Interviewer: The target is a glutaredoxin-like protein from Triticum: MAAALSALLPRAAAVRMVAPRARPAAAAASRLLCAAAAGEASSSPAAPRRLVLYTKPGCCLCDGLKEKLHAAVLLAGTPYSLASLELQERDITTNPEWERLYQYEIPVLAKVLPDGTEEILPRLSPRLTVELIQKKVSSVFDQ

The starting design is an 82-residue minibinder: SEQIRRIEAALRRYAETIRMLRIILRVYRERREAAERAGQHHHHTQQQQQDAEQEEESRLLLEDSMMNYAHLQMHLARARAQ

Where does it sit?

Designer: Its two helices lie mainly against two target loops, one carrying Y104 and E105, the other running from R123 to L128, and reach a target helix bearing K135 and K136. All the structures and effects described here are computed predictions, not measurements.

Interviewer: What happens with the binder mutant A10I/L61A?

Designer: A10 only grazes target Y104 and E105, while binder L61 rests against target R123 and L124. The mutant comes out far behind the starting design, our reference, in the prediction. It has no reliable placement on the target. Losing leucine's packing or crowding position 10 could each be responsible.

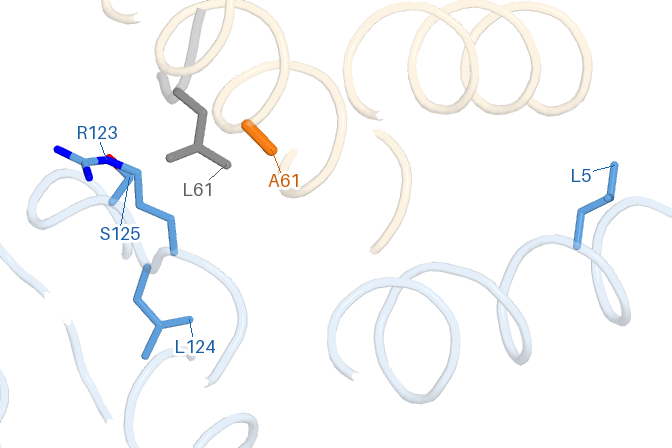
Binder L61A near target R123, L124 and S125, with the old side chain gray, the new one orange and target residues blue. The close-ups each come from a single predicted structure, whose polar contacts are dashed; some don't hold up in repeat predictions, and the text doesn't count them.

Interviewer: And S58F/L61D?

Designer: S58, on helix 2, has no lasting target contact, and binder L61 again starts against target R123 and L124. This is a predicted loss, with no dependable pose. Both mutants remove that leucine, which suggests its nonpolar bulk matters, though neither isolates it.

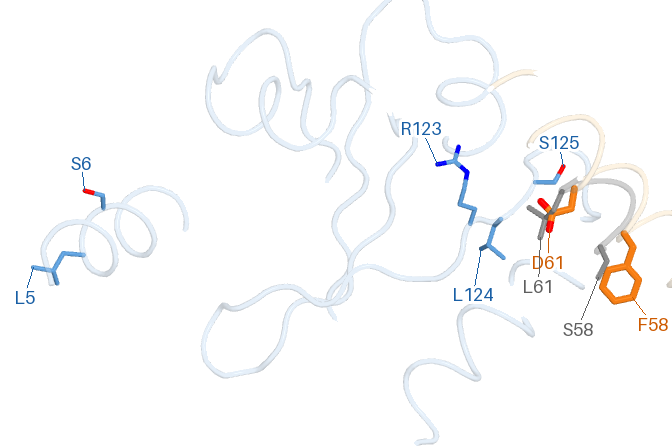
Binder L61D and S58F, with target L5, S6 and R123 to S125.

Interviewer: What about D64T?

Designer: D64, on helix 2, hydrogen-bonds to target S125 and forms a salt bridge with R127. Threonine is predicted to diminish binding. The binder's position becomes uncertain, plausibly because a neutral side chain cannot replace the charge pairing.

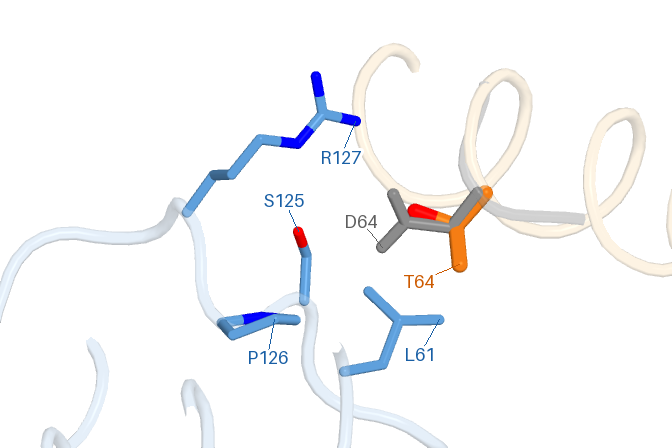
Binder D64T laid onto the earlier pose, beside target S125 and R127.

Interviewer: How does R13K/E57K fare?

Designer: R13, on helix 1, pairs with target E105. E57, on helix 2, lies against target L128 and pairs with K136. The predicted loss is large, and no clear pose emerges. R13K keeps its charge, whereas E57K puts a positive group near a target lysine, so the reversal is the likelier cause.

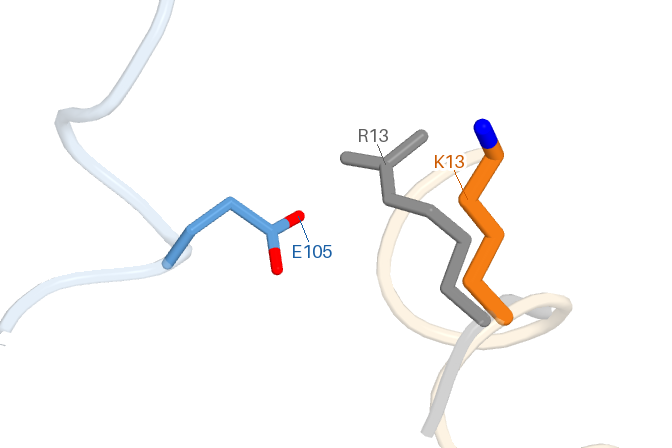
Binder R13K laid onto the earlier pose, beside target E105.

Interviewer: What does V27I do?

Designer: V27, on helix 1, makes no consistent target contact. The mutant comes out ahead in the prediction and becomes the reference. I27 has no regular partner either, but the pose shifts and binder Y14 meets target R123. The benefit may be indirect, as contacts at position 27 don't explain it.

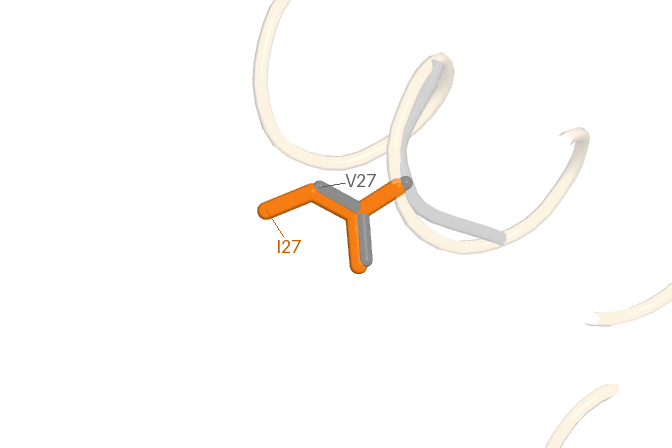
Binder V27I, with the old binder laid onto the new pose and no target residue close enough to draw.

Interviewer: And R6Q?

Designer: R6, early in helix 1, leans on target Y104 and R100, bringing two positive charges close together. Glutamine gives a predicted gain and is carried forward. It still touches target Y104 and hydrogen-bonds to Q103, while binder E16 and Y28 gain contacts with target P10 and L5, respectively. Trading repulsion for a hydrogen bond probably helps.

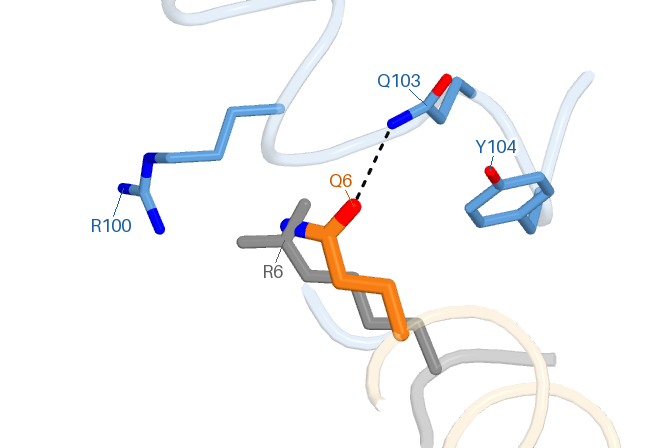
Binder R6Q, with target R100, Q103 and Y104.

Interviewer: What about Q47M?

Designer: Q47, on helix 2, just brushes target A2. The prediction is essentially unchanged, so the reference stays. M47 finds no stable partner. As the pose shifts, binder T17 meets target M17, while contacts with target L5, L9 and P10 are lost. Position 47 seems peripheral.

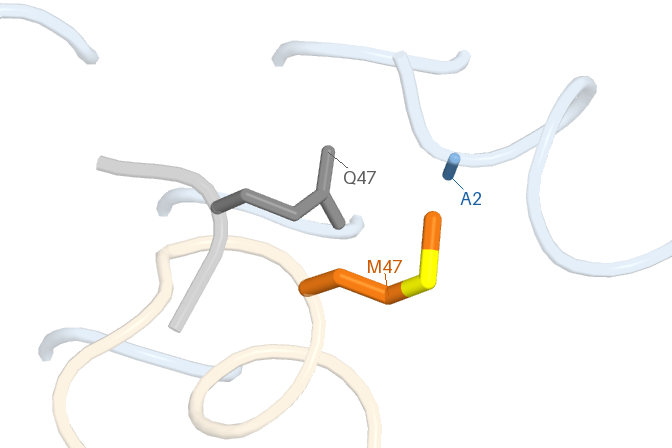
Binder Q47M, with target A2.

Interviewer: How does I7D compare?

Designer: I7, on helix 1, sits against target Y104. Aspartate is predicted to diminish binding sharply. D7 still touches that tyrosine, and both it and binder Q3 hydrogen-bond to it, but the pose moves and the hydrogen bonds to target Q103 and L5 disappear. The aromatic ring probably prefers a nonpolar neighbour, since burying a charge can cost more than new hydrogen bonds repay.

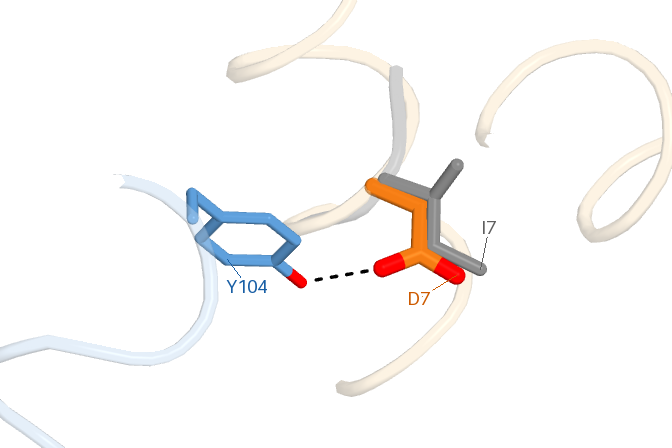
Binder I7D beside target Y104, with the old binder laid onto the new pose.

Interviewer: And Q54E/E57K, both on helix 2?

Designer: Q54 touches target A4 and hydrogen-bonds to S6 and K136. E57 contacts target L128 and forms its salt bridge with K136. This mutant falls far behind in the prediction. It adopts a different pose, with E54 lacking a steady partner and K57 skimming target A25. Suspicion again falls on the charge reversal, although it comes with a second mutation.

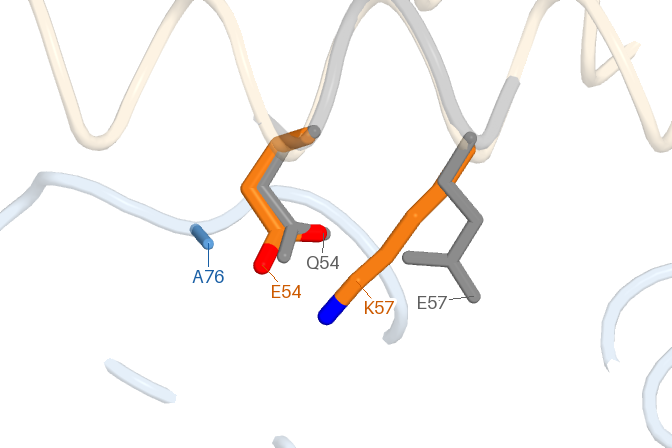
Binder E57K and Q54E with target A76, the old binder laid onto the new pose.

Interviewer: What happens with L60R?

Designer: L60, on helix 2, nestles against target R127 and L128 and makes a backbone hydrogen bond to R127. The result is a large predicted loss. The binder cannot be placed with confidence, perhaps because the new arginine repels target R127.

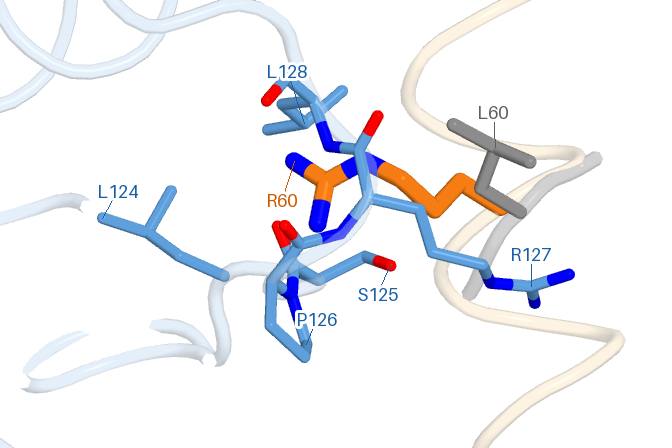
Binder L60R laid onto the earlier pose, beside target L124 to L128.

Interviewer: What about Q54E/N68M?

Designer: Q54 again starts against target A4, S6 and K136, while N68, further along helix 2, hardly reaches the target's L61. The pair is predicted to boost binding and becomes the reference. M68 settles against target L61, E54 has no lasting contact, and the shifted pose gives up contacts with target L5, L9 and P10. Methionine's nonpolar packing is a plausible reason, but neither mutation is isolated. Q54E is at least tolerated here, which strengthens the case against E57K.

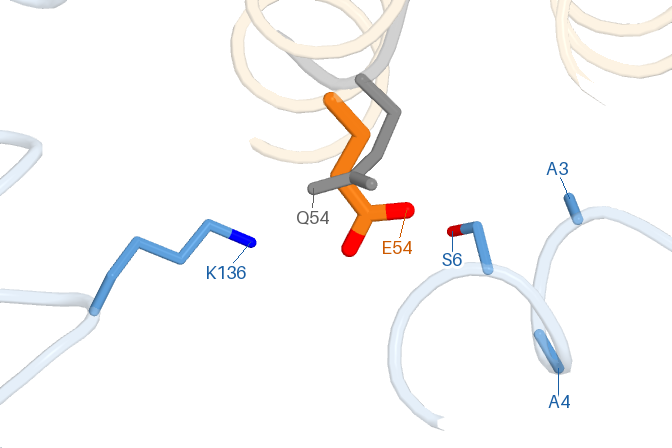
Binder Q54E, with target A3, A4, S6 and K136.

Interviewer: And Y14W?

Designer: Y14, on helix 1, hydrogen-bonds to the backbone of target Y104. Tryptophan comes out ahead in the prediction and is kept. W14 retains that bond and also lies against target R123, where its broader ring probably suits the long arginine side chain. The pose adjusts, bringing binder R31 onto target S6 and L9, while binder Q6 leaves target Y104.

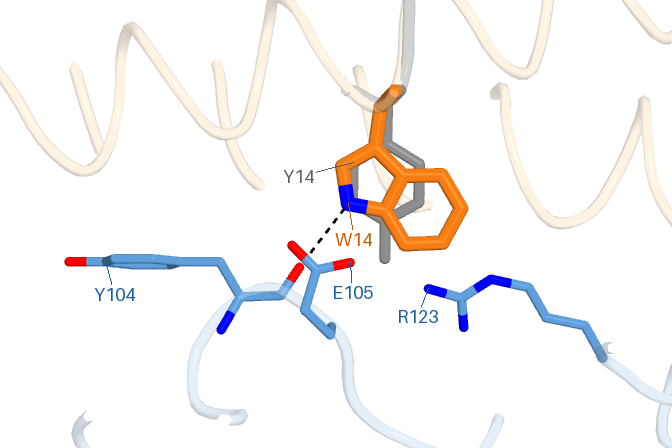
Binder Y14W with target Y104, E105 and R123, the old binder laid onto the new pose.

Interviewer: How does D64Q do?

Designer: D64 now touches target L61 as well as bonding to S125 and R127. Glutamine brings a predicted loss. Of those contacts only the one with target L61 survives, and the shifted helix 1 loses packing against target L9, A14 and V18. With threonine also behind, aspartate's negative charge looks important.

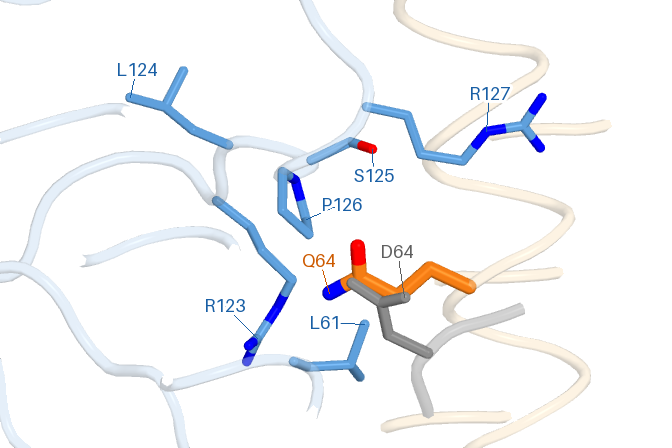
Binder D64Q, with target L61 and R123 to R127.

Interviewer: What about L60F/H75Q?

Designer: L60 lies against target R127 and L128, and H75, late in helix 2, grazes target Y104. The mutant is about level in the prediction, leaving the reference in place. F60 keeps the packing without the backbone hydrogen bond, and Q75 remains marginal. Binder Q6 regains target Y104, but contacts with target S6, A14 and V18 drop away. Position 60 apparently accepts another large nonpolar residue.

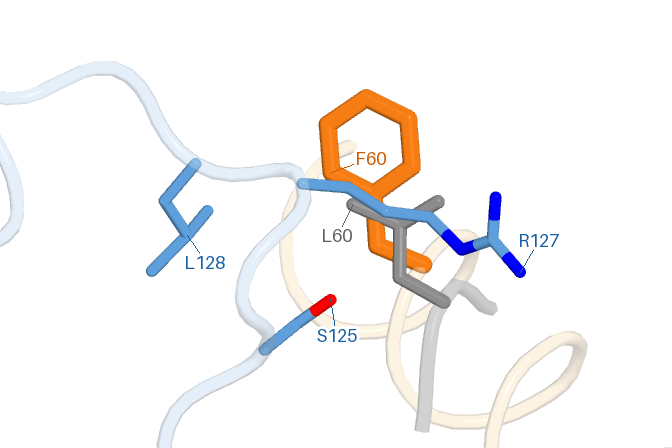
Binder L60F, with target S125, R127 and L128.

Interviewer: And L60F/M74A?

Designer: L60 starts with the same partners, and M74, on helix 2, has no regular target contact. Predicted binding hardly changes, and neither mutation is kept. F60 again covers target R127 and L128 without the hydrogen bond, A74 finds no partner, and the same helix 1 contacts are lost. This supports the idea that charge, more than size, is arginine's problem at position 60.

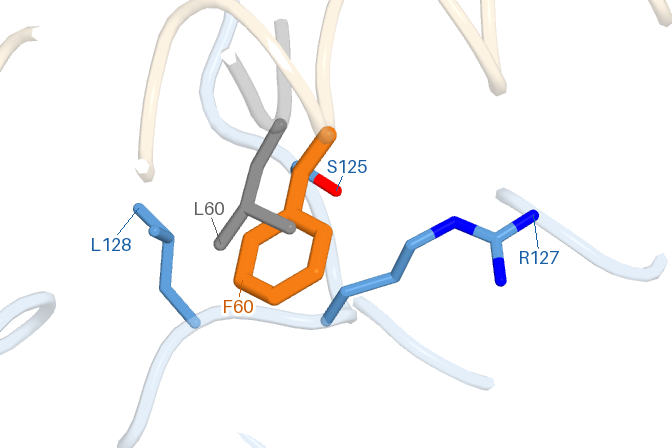
Binder L60F beside target S125, R127 and L128.

Interviewer: What does L21F/A35Q do?

Designer: Both are on helix 1, where L21 rests on target V18 and A35 has no consistent contact. There is no clear predicted gain or loss, so the reference stands. F21 only brushes target L8, Q35 remains unengaged, and contacts with target S6, L9 and A14 are lost as the pose shifts. The contacts don't explain why this costs so little.

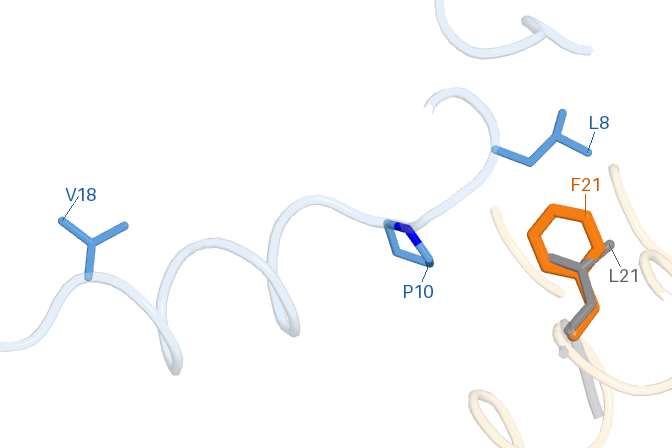
Binder L21F, with target L8, P10 and V18.

Interviewer: Which design is best overall?

Designer: The one carrying R6Q/Y14W/V27I/Q54E/N68M, which comes out far ahead of the start in the prediction and has a confidently modelled interface. Its sequence is: SEQIRQIEAALRRWAETIRMLRIILRIYRERREAAERAGQHHHHTQQQQQDAEEEEESRLLLEDSMMMYAHLQMHLARARAQ

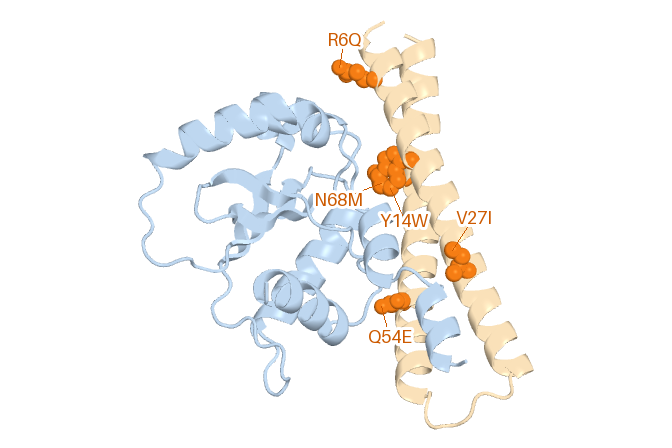
The final complex, with the target pale blue, the binder pale orange and side chains that differ from the start as orange spheres.

Interviewer: So what does this target want from a binder?

Designer: The predictions favor an acidic helix 2 facing the target's positive residues. The best evidence is for D64, beside target S125 and R127, followed by E57, opposite target K136. In the final model, binder E63 also pairs with target R127, E53 with target K135, and D51 and E54 with target R11, though their separate contributions are unknown.

Among those charges, the predictions favor nonpolar side chains: leucine or phenylalanine at binder position 60 and probably leucine at 61 against the target's R123 to L128 loop, and probably methionine at 68 against target L61. On helix 1, they favor nonpolar I7 on target Y104, neutral glutamine at position 6, and tryptophan at 14 to reach both the target's Y104 backbone and R123.

They disfavor positive charge at binder positions 6, 60 and probably 57, all near positive target residues. They also argue against neutralizing D64, placing aspartate at position 7 and, less certainly, making binder L61 small or charged.